# Fitting a minibinder to pyroglutamyl-peptidase I

This site on pyroglutamyl-peptidase I from Bacillota posed a problem of mixed chemistry. Strands bearing isoleucine and methionine lay among loops carrying hydroxyl groups and charges, so a binder had to cover greasy surface while accommodating its polar neighbours. All structures and binding outcomes below were computed from modelled complexes, and none was measured.

Target sequence: MRILVSGFGPFSGFDDNITRKIVIGLPNNINGNDIYKTVLDVTYQTAFNLLDNEIGKINPDIVIATGMAASRKSISIEKIAININNANTADNAGILKKDCVIIKDADTALMATLDYPSKIYENQMIVNSYSAGTYVCNDIFYRLLEKSTRTSYPYISFIHFPSEEIIPYEKQLSIFIEILSCL

Starting binder, 64 residues: NFFDANGREISQEELIEFLLENQDDPKAEDAIVRNAEEAFGVTLSPKQAREIMLVILKSYRKEQ

The two are predicted to dock like this:
């Protein structure tokens, strides 16, 4: 399959982002899947616009967006996005969003459209998550899912990775390569 | 797992069990709203809370 993977660059006091390192470290082919890569800035709307443009150029079967959730203890497969922005931190463009709707008149919650084989959950470091937060990661995930409801679009997933202090980079990269090999 | 806007973990298993037991009970509406607001760290209308919780349950059941 053709798989487009996105990560985020540094934001809000972080020198780097684990997902930038993971994206750069991925092989270009994993178990017969072609891996395409992009690194996004932590920005409302602009990150989605860039990723959507890359989708149009690459024409992937699957899009897996990734972000850092610095305090989580597991690699989280996000199962839903909600139509709400509410954060205590501005994005990298200086935009702060409090209790506001992502897309007016759109559904309140949407499900991920990529289903993983149950085999991946044999790794105890991988969990399902039902809250991707209400910051830039949830924003882009929701916008991707919303577009998938009204256009011909790739299967969509979002994965949150913890900080390197919780799971070392090499282990997180190895786990993600294993996930990709199952698709 | 559920995380509020500040990254604080909230018990997923307790919320799912609560929803499975109470989703159709009209007397549970305030508790459903309160639990959804806690899980996501946002203010929700009763309509929004129900919509989110139903999608969570749909996704959870699909994974079982």
């Amino acid at each position: 399959m053709r798989i487009l993977v996105s990560g985020f660059g540094p934001f809000s006091g972080f020198d780097d982002n684990i997902t930038r390192k993971i994206v750069i470290g991925l092989p270009n082919n994993i178990n017969g899947n072609d891996i395409y890569k992009t690194v996004l800035d932590v920005t409302y709307q602009t990150a989605f616009n860039l990723l959507d443009n890359e989708i149009g150029k690459i024409n992937p079967d699957i899009v897996i967006a990734t972000g850092m959730a610095a305090s989580r203890k597991s690699i989280s497969i996000e199962k839903i996005a909600i139509n709400i922005n509410n954060a205590n931190t501005a994005d990298n463009a200086g935009i702060l969003k409090k209790d506001c709707v992502i897309i007016k008149d759109a559904d309140t919650a949407l499900m991920a459209t990529l289903d993983y084989p149950s085999k991946i959950y044999e790794n105890q470091m991988i969990v399902n998550s039902y809250s991707a937060g209400t910051y830039v990661c949830n924003d882009i995930f929701y916008r991707l899912l919303e577009k998938s409801t009204r256009t011909s679009y790739p299967y969509i997933s979002f994965i949150h990775f913890p900080s390197e202090e919780i799971i070392p980079y090499e282990k997180q990269l190895s786990i993600f390569i294993e996930i990709l090999s199952c698709l | 797992n559920f995380f509020d806007a500040n990254g604080r973990e909230i018990s997923q298993e307790e919320l799912i069990e609560f929803l499975l037991e109470n989703q159709d009970d009209p007397k549970a509406e305030d508790a459903i709203v309160r639990n959804a607001e806690e899980a996501f760290g946002v203010t929700l209308s009763p309509k929004q809370a129900r919509e989110i919780m139903l999608v969570i349950l749909k996704s959870y059941r699909k994974e079982q």

The binder had two short strands and three helices. Helix 3 lay across the target's Ile80, Ile82, Thr108 and Met111, while Phe40 and Val42 extended the interface toward Ile84 and Ser131. Each round tested a mutation against the baseline, the best design so far.

## Helix 3 and the turn leading into it

Round 1 concerned Glu51Asp, and predicted binding held. On the binder's helix 3, glutamate had hydrogen-bonded to the target's Thr108 and rested against it, and aspartate did both. The shorter acid apparently reached far enough, but the starting design remained the baseline.

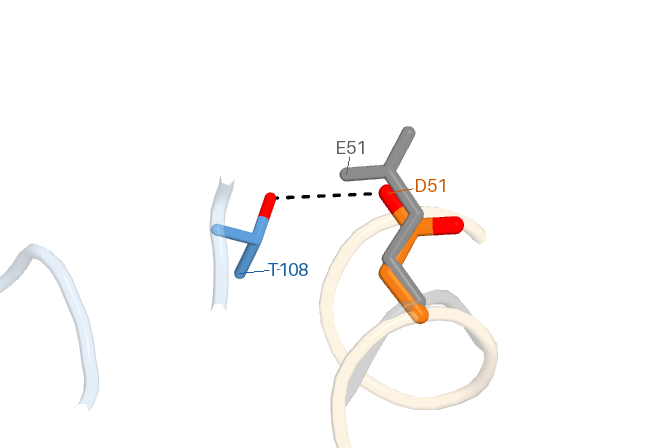
Glu51Asp beside Thr108, with the old side chain in gray, the new one in orange and target residues in blue. These views use one predicted model apiece and draw its polar contacts as dashes; the text counts only contacts that most of the models share.

In round 2, Ala39Leu raised predicted affinity above the baseline. Alanine, in helix 2, had only grazed the target's Ser131, whereas leucine packed against it and formed a backbone hydrogen bond to it. The larger side chain may have seated this helix better, although the binder's Gln12 lost contact with the target's Tyr130. Leu39 was carried forward.

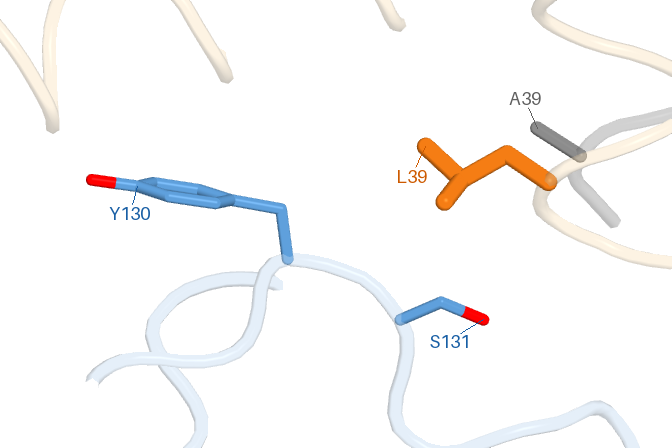
Ala39Leu with the target's Tyr130 and Ser131.

Under Val42Met, in round 3, the modelled interface became weaker. From the loop after helix 2, valine had touched the target's Ile84, Asn86 and Thr134. Methionine lost Thr134, and the binder's Gln48 left Thr108, though Gln12 gained contacts. A long, flexible chain probably fitted here less well than a compact, branched one, so valine stayed.

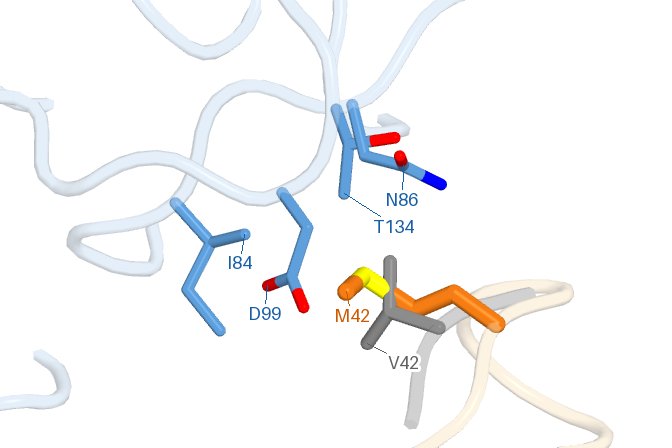
Val42Met among the target's Ile84, Asn86, Asp99 and Thr134.

## The binder's loops and C-terminal end

In round 4, Asn6Asp essentially left predicted binding where it was. Position 6, between the binder's strands, had no lasting target contact in the baseline and gained none as aspartate. The added charge presumably had little to interact with, and it was not kept.

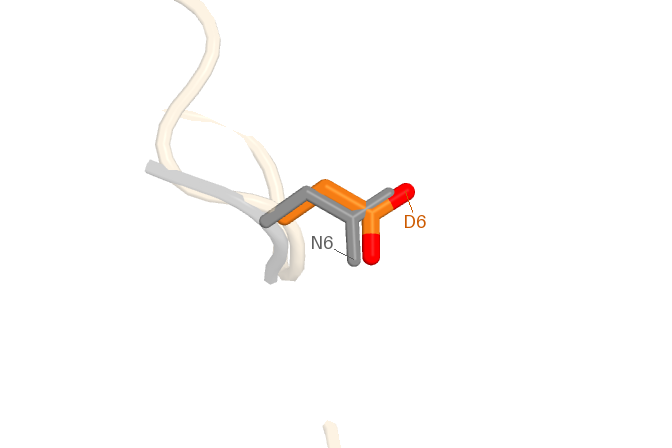
Asn6Asp, with no target residue near enough to be drawn.

With Glu63Gln, in round 5, the binder was expected to bind just as before. At the end of helix 3, glutamate had formed a salt bridge with the target's Lys79 while sitting near the like-charged Asp115. Glutamine offered Lys79 a neutral hydrogen bond instead. Lost attraction and relieved repulsion may have cancelled, and the baseline stood.

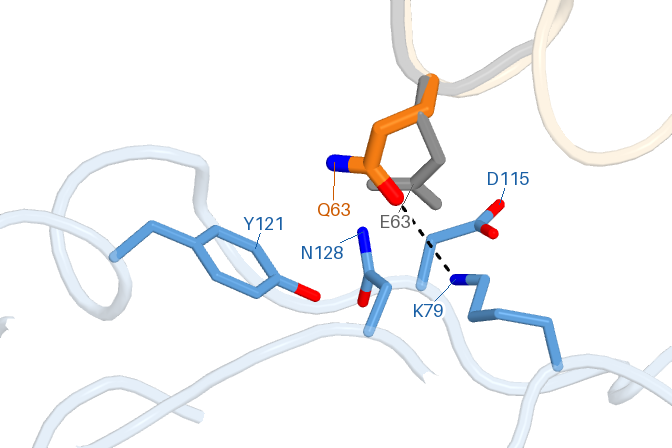
Glu63Gln with the target's Lys79, Asp115, Tyr121 and Asn128.

The computed verdict on Val42His, in round 6, was a large loss. Histidine kept valine's contacts with the target's Ile84 and Asn86 and added a hydrogen bond to Asp99 but, like methionine, gave up Thr134. Both results suggested a snug space, with a rigid, polar ring the poorer fit. Valine was retained.

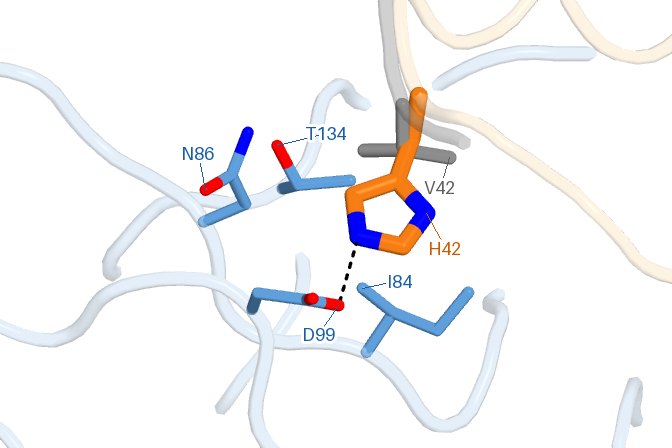
Val42His among the target's Ile84, Asn86, Asp99 and Thr134.

Round 7 concerned Ser59Glu, and predicted binding worsened. Serine, on helix 3, had rested against the target's Met111. Glutamate also reached Tyr130 and Lys79, forming a salt bridge with the latter. Crowding, or the cost of stripping water from a carboxylate, may have outweighed these additions, and the mutation was dropped.

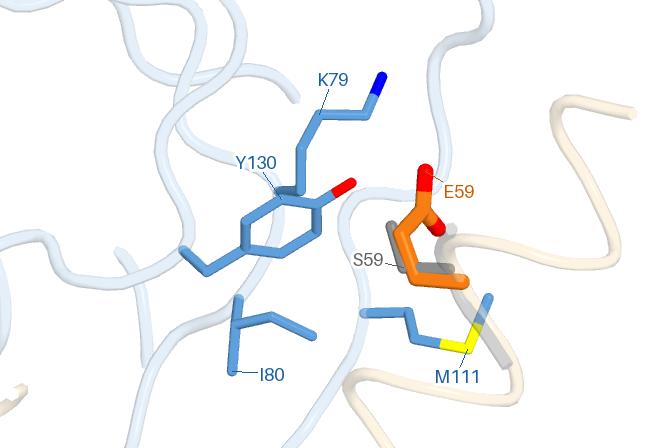
Ser59Glu with the target's Lys79, Ile80, Met111 and Tyr130.

In round 8, Tyr60Ser lowered predicted affinity relative to the baseline. Both residues only brushed the target's Tyr130, so direct contacts did not explain the loss. Other contacts shifted, with the binder's Val42 leaving the target's Ile84, hinting that the ring helped position helix 3. Tyrosine stayed.

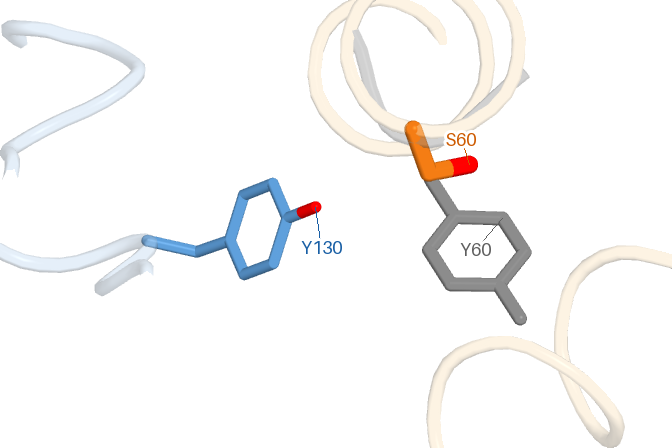
Tyr60Ser beside the target's Tyr130.

## Along the face of helix 3

Under Glu51Lys, in round 9, the modelled interface became neither stronger nor weaker. Lysine still lay against the target's Thr108 but lacked glutamate's hydrogen bond. Taken with the aspartate result, this suggested that neither that bond nor the sign of the charge mattered much. The baseline was unchanged.

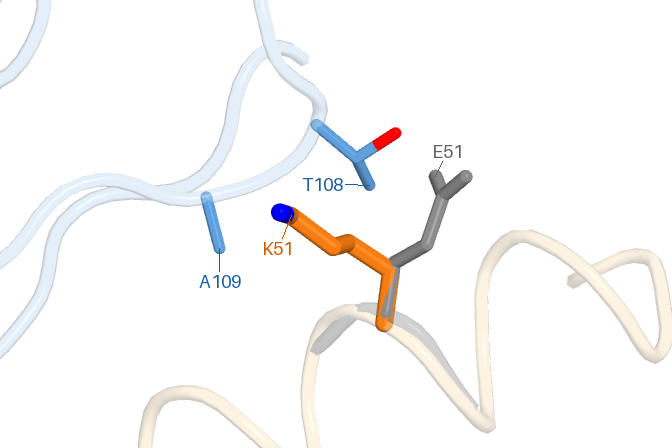
Glu51Lys with the target's Thr108 and Ala109.

In round 10, Gln48Tyr pushed predicted binding downward. Glutamine, early in helix 3, had packed against the target's Thr108, and tyrosine reached Ile84 as well. Farther along, however, the binder's Val55 lost the target's Ile80. The ring may have displaced the helix, though Asn6Asp had lost that same contact without penalty. Glutamine was kept.

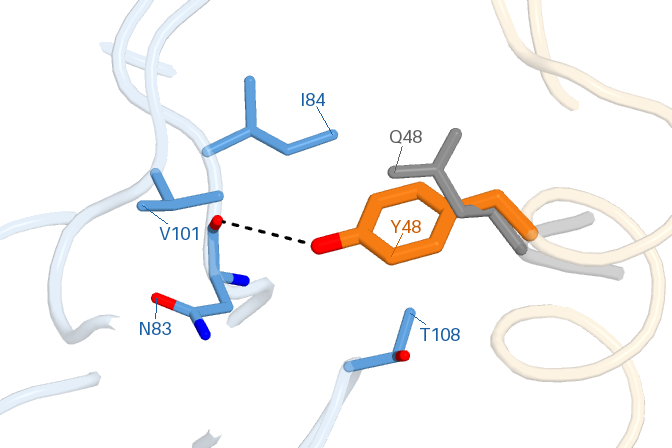
Gln48Tyr with the target's Asn83, Ile84, Val101 and Thr108.

With Lys62His, in round 11, the binder was expected to bind about as avidly as before. Lysine's salt bridge to the target's Asp115 gave way to a hydrogen bond, plus packing against Asp115 and Met111. This looked like an even trade, and lysine remained.

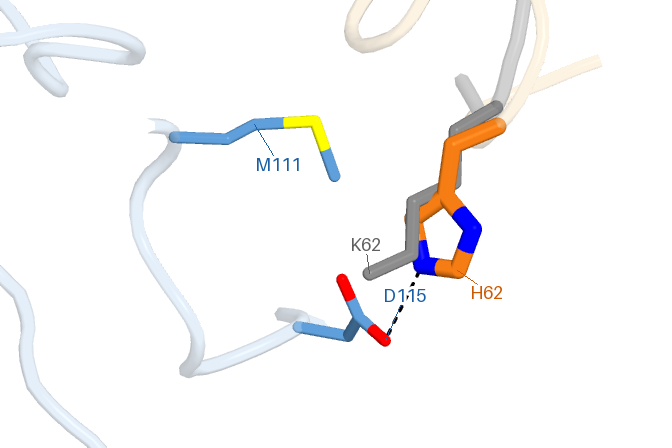
Lys62His with the target's Met111 and Asp115.

The computed verdict on Ser59Gln, in round 12, was a loss. Serine had touched only the target's Met111, while glutamine also pressed against Lys79, Ile80 and Tyr130, and the binder's Val42 came away from Ile84. Since neutral glutamine and charged glutamate both fared worse, size was the likelier shared problem. Serine stayed.

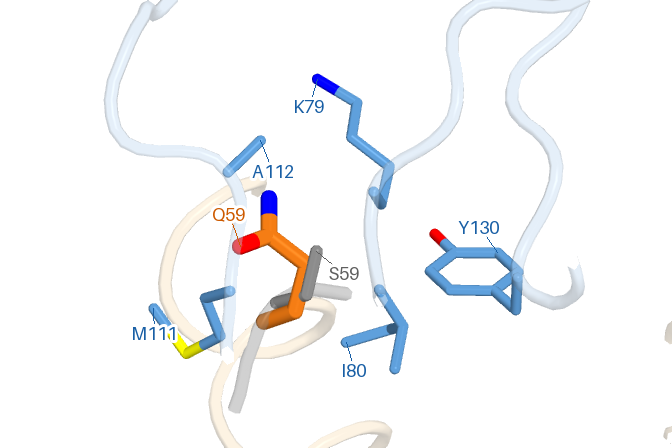
Ser59Gln among the target's Lys79, Ile80, Met111, Ala112 and Tyr130.

## An outer loop and the polar edges

Round 13 concerned Gln23Glu, and predicted binding improved. Neither residue, in the loop after helix 1, made lasting contact with the target, so the effect was presumably indirect. The binder's Gln12 gained hydrogen bonds to the backbone of the target's Asn128 and Tyr130, and its Phe2 settled against Ser131. Meanwhile, Leu39 left Ser131 and Phe40 left Ile82. Glu23 joined Leu39 in the baseline.

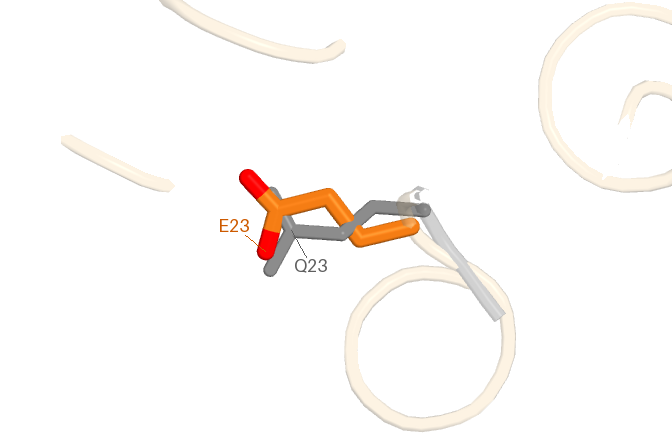
Gln23Glu, with no target residue near enough to be drawn.

In round 14, Glu63Arg lowered predicted affinity from the new baseline. Glutamate had paired with the target's Lys79 and hydrogen-bonded to Asn128, whereas arginine found no stable partner. Glutamine had been tolerated here, so repulsion from Lys79 was a likelier cause than the missing salt bridge alone. The recently gained Gln12 and Phe2 contacts also vanished, and glutamate was retained.

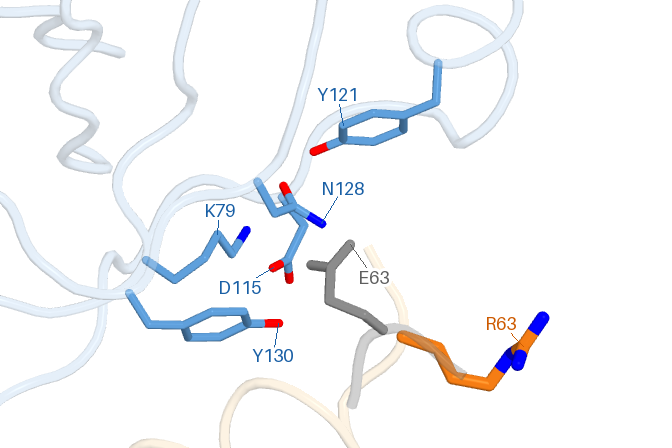
Glu63Arg with the target's Lys79, Asp115, Tyr121, Asn128 and Tyr130.

Under Glu51His, in round 15, the modelled interface became weaker. Histidine still touched the target's Thr108, but exchanged glutamate's hydrogen bond there for one to the backbone of Ala109, against which it also packed. The Gln12 and Phe2 contacts again disappeared. Aspartate and lysine had been tolerated on an earlier baseline, so ring shape may have been the difficulty. Glutamate stayed.

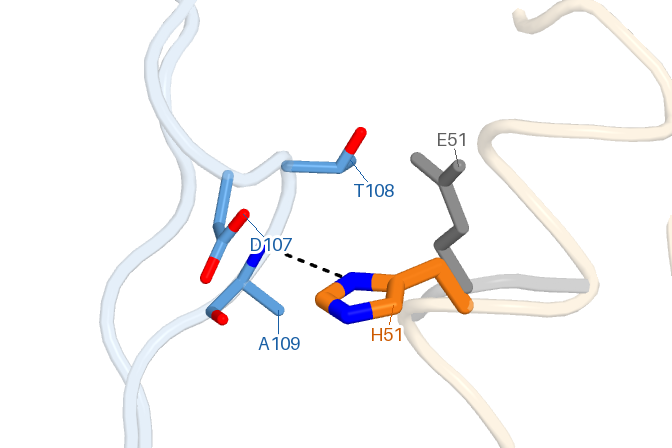
Glu51His with the target's Asp107, Thr108 and Ala109.

## The assembled complex

The best design carried Ala39Leu and Gln23Glu. It was predicted to bind far better than the start, with a confidently modelled interface.

Its sequence was: NFFDANGREISQEELIEFLLENEDDPKAEDAIVRNAEELFGVTLSPKQAREIMLVILKSYRKEQ

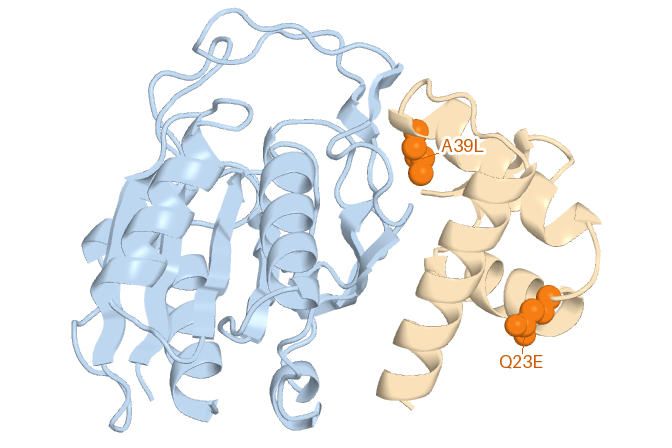
The final complex, with the target in pale blue, the binder in pale orange and the side chains that differ from the start as orange spheres.

## What this target wanted

The predictions favored a nonpolar face on helix 3, with the binder's Ile52, Val55 and Ile56 covering the target's Ile80, Ile82 and Met111. The binder's Phe40 lay against Ser131, Gly133 and Thr134, its Ile16 and Tyr60 met Tyr130, and its Gln12 bonded to the nearby backbone. Of these binder positions only 60 was varied, so the others' roles were inferred from contacts.

Elsewhere on the binder, the predictions favored compact valine at 42, small serine at 59 and glutamine over tyrosine at 48. Leucine at 39 and glutamate at 23 both helped, though neither held a steady target contact in the end. The polar edges were more forgiving: position 51 accepted either charge, 62 accepted lysine or histidine opposite the target's Asp115, and 63 accepted an acid or amide opposite its Lys79.

The changes to avoid were larger side chains at 42, 48 and 59, histidine at 51, serine at 60 and arginine at 63. Several of these added contacts yet weakened predicted binding, suggesting that fit mattered more here than reach.